Nanobody variants against an Acer pentatricopeptide repeat-containing protein

The site posed a problem of mixed chemistry. Aromatic and aliphatic side chains lay among charged ones across helices and an adjoining loop, so a binder had to cover greasy surface without stranding charges away from water. The target was a pentatricopeptide repeat-containing protein from Acer, possibly a single domain of it, and the binder was a nanobody. All structures and outcomes came from computation, and none was measured by experiment.

Target sequence: MQEKYNIAPKLQHYDDLIDLLARAGNLVDALKVIQHMPIEADVLAWKAILSASAKLGNVVIGEKAALRAIELNPNDFSSYVMLSNIYAKAGKWDDVA

Starting nanobody: QVQLQESGGGLVQAGGSLRLSCAASGRTLRIIRMGWFRQAPGKEREFVAAIFLPIGNTNYADSVKGRFTISRDNAKNTVYLQMNSLKPEDTAVYYCAAKALTSDSGVPKYWGQGTQVTVSS

A model of the two together, with the target as the first chain:
Amino acid sequence: MQEKYNIAPKLQHYDDLIDLLARAGNLVDALKVIQHMPIEADVLAWKAILSASAKLGNVVIGEKAALRAIELNPNDFSSYVMLSNIYAKAGKWDDVA
Amino acid sequence: QVQLQESGGGLVQAGGSLRLSCAASGRTLRIIRMGWFRQAPGKEREFVAAIFLPIGNTNYADSVKGRFTISRDNAKNTVYLQMNSLKPEDTAVYYCAAKALTSDSGVPKYWGQGTQVTVSS
């Protein structure tokens, strides 16, 4: 209970920042926030990045975001659907970047 | 890690059919995508077909649409490529590929050793 309350206020600030950056198409900056924040990113942060990646067709960032979102909530089929959309939009599978 | 074993390649006459299989072993629970690529002599490796395992949706190269079908058997961790109406230009080494989620480094890609398909006229 105590840790939830401490994490929730700080986490919501980071979620909002990550969502803002992702919606603006600044996926690399959104990832930098996650990498440097002092607490673990939640599924909302990763799904914001994943959703933006799906819109942009960014396979590398989208796969990473999908991995993290699925680890946090394996039963959330929306993360699988968004990853499927990334692959469909990219068209090509042999992209190693 | 994931290991991929192809089978079903061989020699077939134009207009014929072949069915390729690719069995995955090792840490297979996190495989999310499997598919096929091919490489003819003197050409770049090209995408043929893929299936996204969690949902089952498929993608095909334009050159094989309507002739090739990718399918899966999740219980056996195996995908199949049914190749119908084969043409001499389908002659190539066919490679199975898989992408798996890992906890340490994104979504690495794994390759099989390849199986030769030769279509004679």

Residues were numbered sequentially along each chain, not by an antibody scheme. Each trial was made on the incumbent, the best design up to that point.

Trial 1. The swap p.Val107Thr changed a CDR3 valine that lay against target Glu63. Against the incumbent, it likely tied on binding and was not kept. Threonine held the contact and added a hydrogen bond to Glu63, which may only have repaid the cost of taking both polar groups out of water.

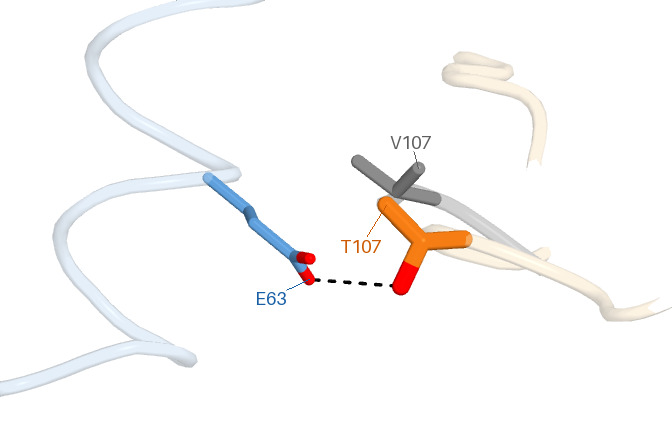
The p.Val107Thr swap beside target Glu63, with the old side chain gray, the new one orange and target residues blue. These views use one predicted model apiece and draw its polar contacts as dashes; only those that persist from model to model count as bonds in the text.

Trial 2. In CDR3, p.Lys99Arg replaced a lysine that touched target Trp93 and formed a salt bridge with Glu63. With arginine in place, the binder appeared to underperform the incumbent. No reliable binding arrangement emerged. Since the charge was unchanged, the broader guanidinium group may have fitted poorly.

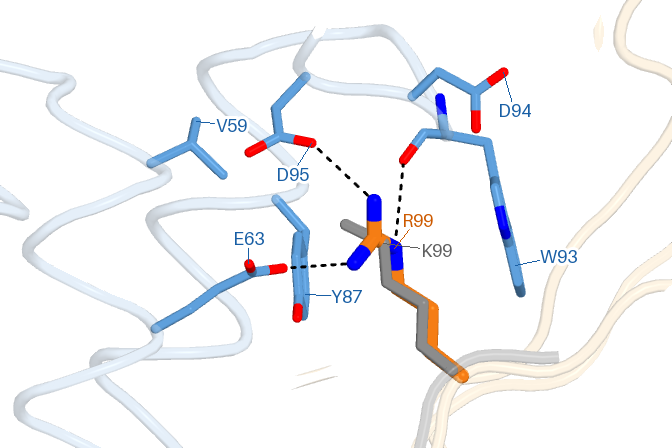
The p.Lys99Arg swap, with target residues including Glu63, Tyr87 and Trp93.

Trial 3. The swap p.Ile55Val shortened a CDR2 residue resting on target Tyr80 and Val81. The computed verdict was neutral for binding, and the incumbent stayed. Valine met target Ser84 instead, while binder Asn59 reached target Gly91, so lost and gained packing perhaps balanced.

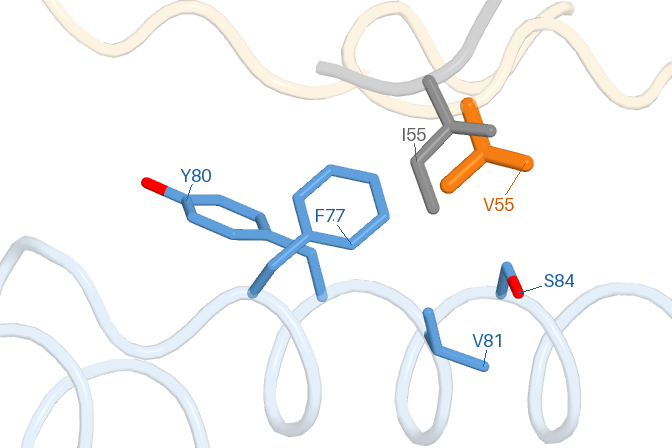
The p.Ile55Val swap near target Phe77, Tyr80, Val81 and Ser84.

Trial 4. The swap p.Gly106Leu added a side chain where CDR3 had only grazed target Leu67. The variant was predicted to be about as able to bind, and was set aside. Leucine found target Val60, but binder Val107 left target Glu63, apparently an even trade.

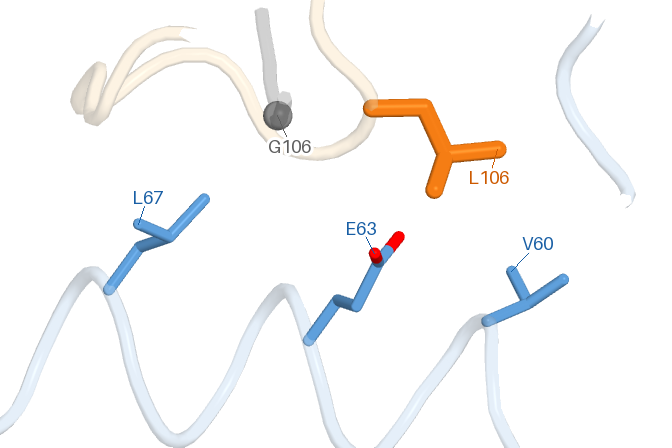
The p.Gly106Leu swap near target Val60, Glu63 and Leu67.

Trial 5. The swap p.Leu101Val trimmed a CDR3 leucine that sat on target Leu67. Engineered into the incumbent, it greatly tightened predicted binding, and the variant became the new incumbent. Valine lay against target Glu71 and the nanobody shifted. Binder Ile32 took over target Leu67, while framework Phe37 reached target Asp95 and framework Arg45 formed a salt bridge with it. Binder Ile55, Ala97 and Val107 gave up target Val81, Trp93 and Glu63, respectively. The shorter side chain probably let the nanobody settle so that its framework engaged the target loop more fully.

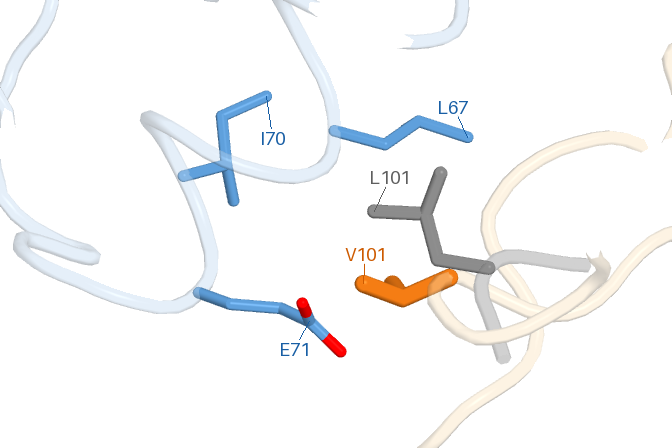
The p.Leu101Val swap beside target Leu67, Ile70 and Glu71.

Trial 6. In CDR1, p.Arg33Glu reversed the charge of a residue lying on target Tyr87 and Trp93. Against the incumbent, it likely lost on binding. Glutamate still touched both rings, but the nanobody moved. Binder Ile32 left target Leu67, and Phe37 and Arg45 left target Asp95, despite gains elsewhere such as a hydrogen bond from binder Asn57 to target Ser84. Aromatic faces attract cations, which may explain why a carboxylate served less well.

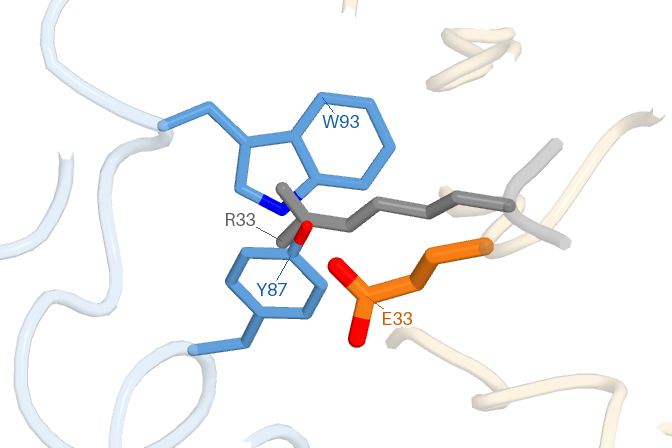
The p.Arg33Glu swap against target Tyr87 and Trp93.

Trial 7. The pair p.Phe52Leu/p.Ser105Arg changed a CDR2 ring nestled among target Tyr80, Leu83, Ser84 and Tyr87, and a CDR3 serine that brushed target Glu63. With both in place, the binder appeared to fall far short of the incumbent. Leucine reached only Ser84, and arginine came close to the like charge of target Arg68. The nanobody shifted, and Phe37 and Arg45 lost target Asp95. Reduced aromatic packing and charge repulsion were both plausible causes, and the trial could not separate them.

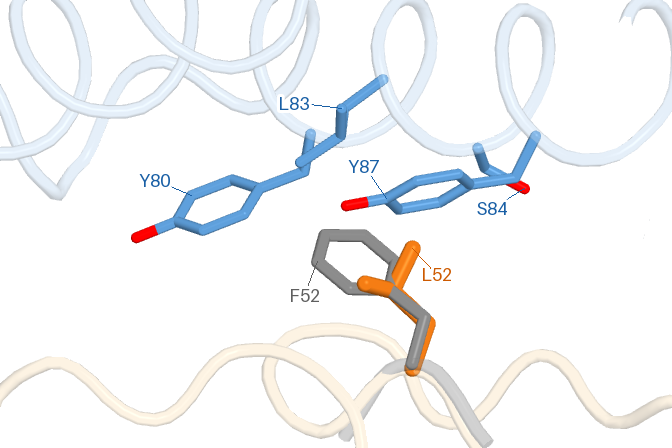
The p.Phe52Leu swap among target Tyr80, Leu83, Ser84 and Tyr87.

Trial 8. The swap p.Pro54Asn replaced a CDR2 proline set against target Tyr80. The computed verdict was strongly destabilizing for binding. The variant could not be placed on the target with confidence. Proline may have both stiffened the loop and offered the tyrosine a nonpolar face, which asparagine would not do.

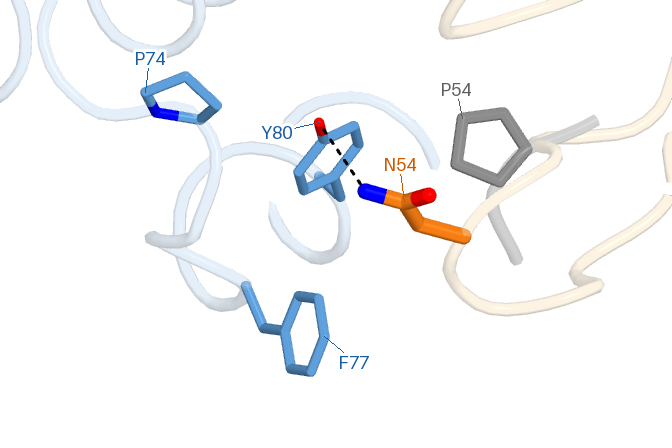
The p.Pro54Asn swap near target Pro74, Phe77 and Tyr80.

Trial 9. The pair p.Asn57Thr/p.Gly106Ser altered a CDR2 asparagine that touched target Ser84 and hydrogen-bonded to its backbone, and a CDR3 glycine whose backbone by then bonded to target Trp93. The variant was predicted to be better able to bind, and both swaps were carried forward. Threonine hydrogen-bonded to Ser84 and leaned on target Ala88, while serine kept the backbone bond to Trp93. The added packing or a less flexible CDR3 could have helped, but neither swap was tested alone.

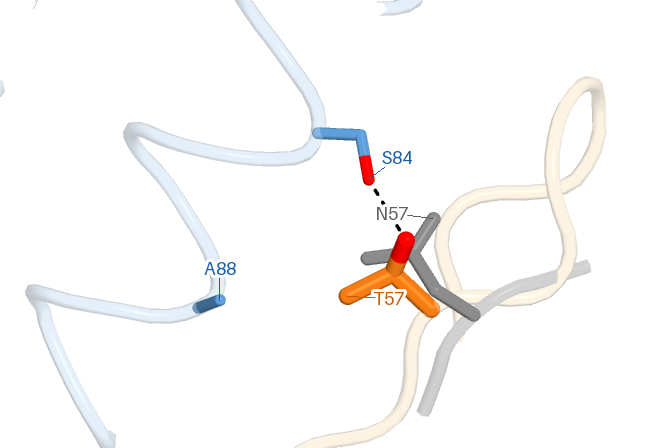
The p.Asn57Thr swap beside target Ser84 and Ala88.

Trial 10. The swap p.Asp104Tyr changed a CDR3 aspartate in marginal contact with target Arg68. Engineered into the incumbent, it preserved predicted binding and was not adopted. Tyrosine lay against the arginine, perhaps exchanging a loose charge attraction for packing of similar worth.

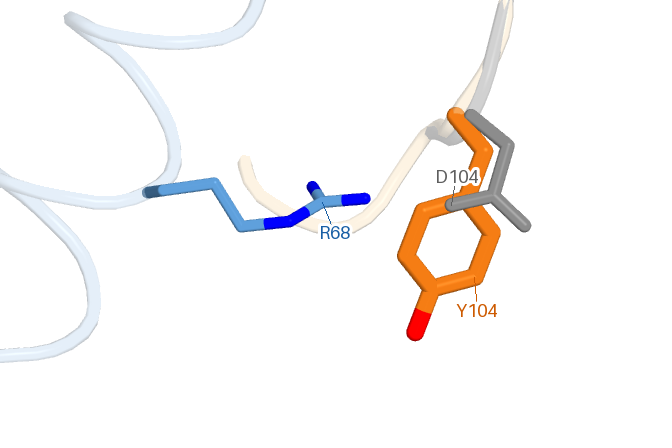
The p.Asp104Tyr swap beside target Arg68.

Trial 11. In CDR3, p.Pro108Tyr replaced a proline tucked against target Trp93 and Asp95. Against the incumbent, it likely lost heavily on binding. No dependable model of the complex resulted. The large ring may have crowded the target loop, or CDR3 may have needed proline to hold its shape.

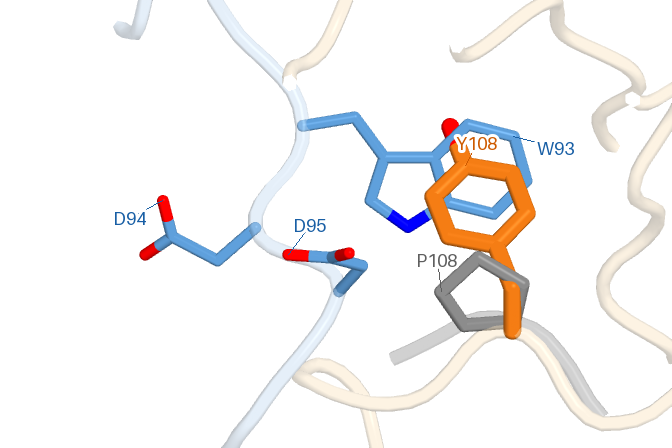
The p.Pro108Tyr variant laid onto the earlier design's pose, with target Trp93, Asp94 and Asp95.

Trial 12. The swap p.Val107Ala shrank a CDR3 residue that now rested on target Asp95 and Val96. With alanine in place, the binder appeared to match the incumbent, which was retained. Alanine kept both contacts and reached target Ala97, and binder Ser106 gained a hydrogen bond to target Glu63. As with threonine earlier, the position seemed tolerant of a small replacement.

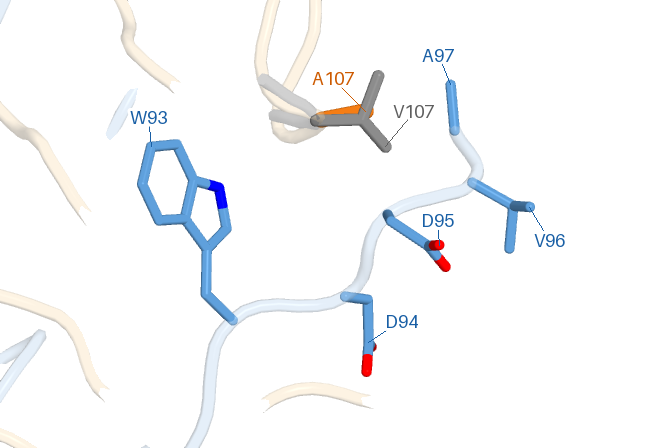
The p.Val107Ala swap along the target loop from Trp93 to Ala97.

Trial 13. The swap p.Lys99Arg was made on the current incumbent, whose lysine still touched target Trp93 and paired with Glu63. The computed verdict was destabilizing for binding. This time arginine kept both the packing and the salt bridge, so the contacts did not explain the loss. Together with trial 2, this suggested that lysine's slimmer shape mattered as well as its charge.

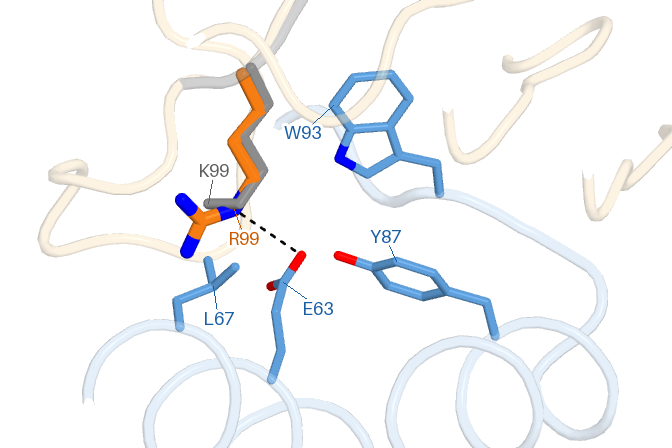
The p.Lys99Arg swap among target Glu63, Leu67, Tyr87 and Trp93.

Trial 14. The swap p.Arg33Glu was also repeated, with the CDR1 arginine still lying on target Tyr87 and Trp93. The variant was predicted to be far less able to bind. Glutamate again touched both rings and the nanobody again moved, parting binder Ile32 from target Leu67, Phe37 from target Asp95 and Phe47 from target Trp93. Besides suiting the rings poorly, a negative charge may have been unwelcome so near target Glu63.

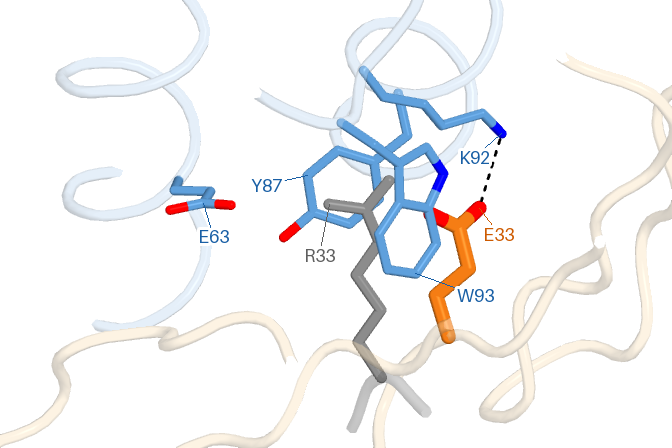
The p.Arg33Glu swap with target Glu63, Tyr87, Lys92 and Trp93.

Trial 15. The CDR3 pair p.Ala97Val/p.Pro108Ser changed an alanine that skimmed target Trp93 and the proline against target Trp93 and Asp95. Engineered into the incumbent, it greatly loosened predicted binding. Neither new residue held a lasting contact. The nanobody shifted, bringing CDR3 onto target Leu67 and Arg68, while binder Phe37 and Arg45 lost target Asp95 and Thr57 lost target Ala88. Removal of the proline was a plausible cause given trial 11, but the valine could also have contributed.

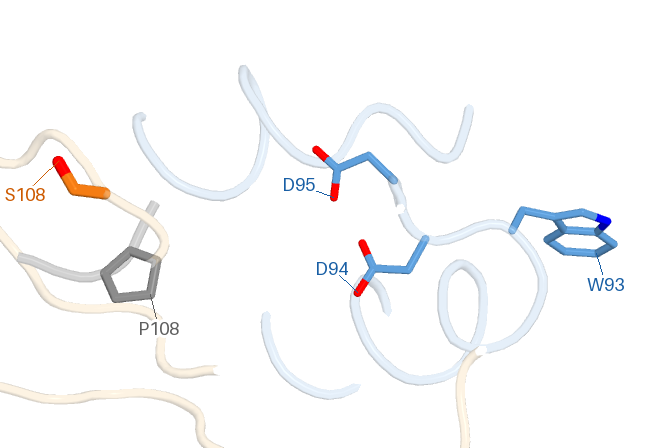
The p.Pro108Ser swap beside target Trp93, Asp94 and Asp95.

Trial 16. The swap p.Pro108Phe put a nonpolar aromatic ring in place of the same CDR3 proline against target Trp93 and Asp95. Against the incumbent, it likely lost by a wide margin on binding, and its placement on the target was unresolved. Tyrosine's hydroxyl was therefore unlikely to have been the earlier problem. Loss of proline's compact, rigid ring fitted all the variants at this position.

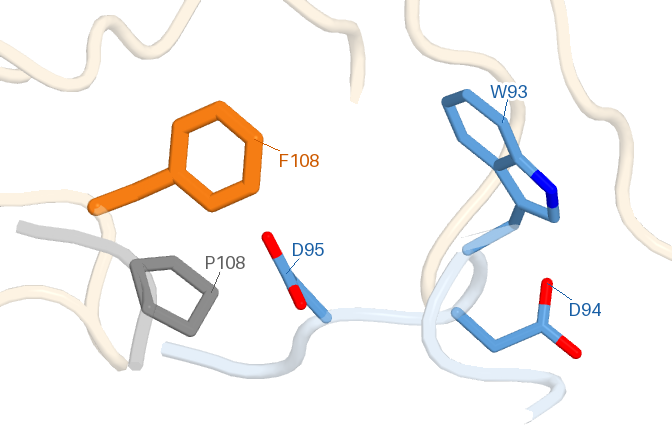
The p.Pro108Phe swap near target Trp93, Asp94 and Asp95.

The best design overall came from trial 9 and carried p.Asn57Thr/p.Leu101Val/p.Gly106Ser. It was predicted to bind far better than the starting nanobody, with a confidently modelled interface.

Final nanobody: QVQLQESGGGLVQAGGSLRLSCAASGRTLRIIRMGWFRQAPGKEREFVAAIFLPIGTTNYADSVKGRFTISRDNAKNTVYLQMNSLKPEDTAVYYCAAKAVTSDSSVPKYWGQGTQVTVSS

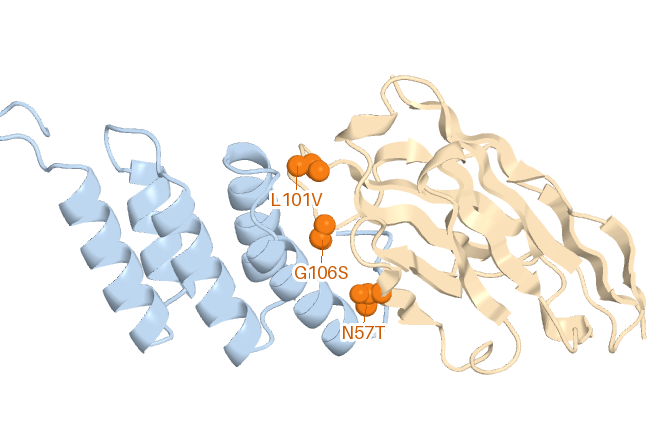
The final complex, with the target pale blue, the binder pale orange and the side chains that differ from the start as orange spheres.

The predictions favored a binder that enclosed target Trp93, using Arg33, Phe37, Phe47, Ala50, Lys99 and Pro108. On the helices, they favored Phe52 and Pro54 against the patch around target Tyr80, and Ile32 on target Leu67. Binder Arg30, Arg45 and Lys99 supplied positive partners for target Glu71, Asp95 and Glu63, respectively. Valine was much preferred to leucine at binder position 101, apparently because it let the framework reach Asp95, and Thr57 and Ser106 were favored as a pair. Binder positions 55, 104 and 107 tolerated the swaps tried, where new contacts brought no clear predicted gain. The changes to avoid were glutamate at binder position 33, arginine at 99, asparagine at 54 and aromatic rings at 108, along with the pairs p.Phe52Leu/p.Ser105Arg and p.Ala97Val/p.Pro108Ser.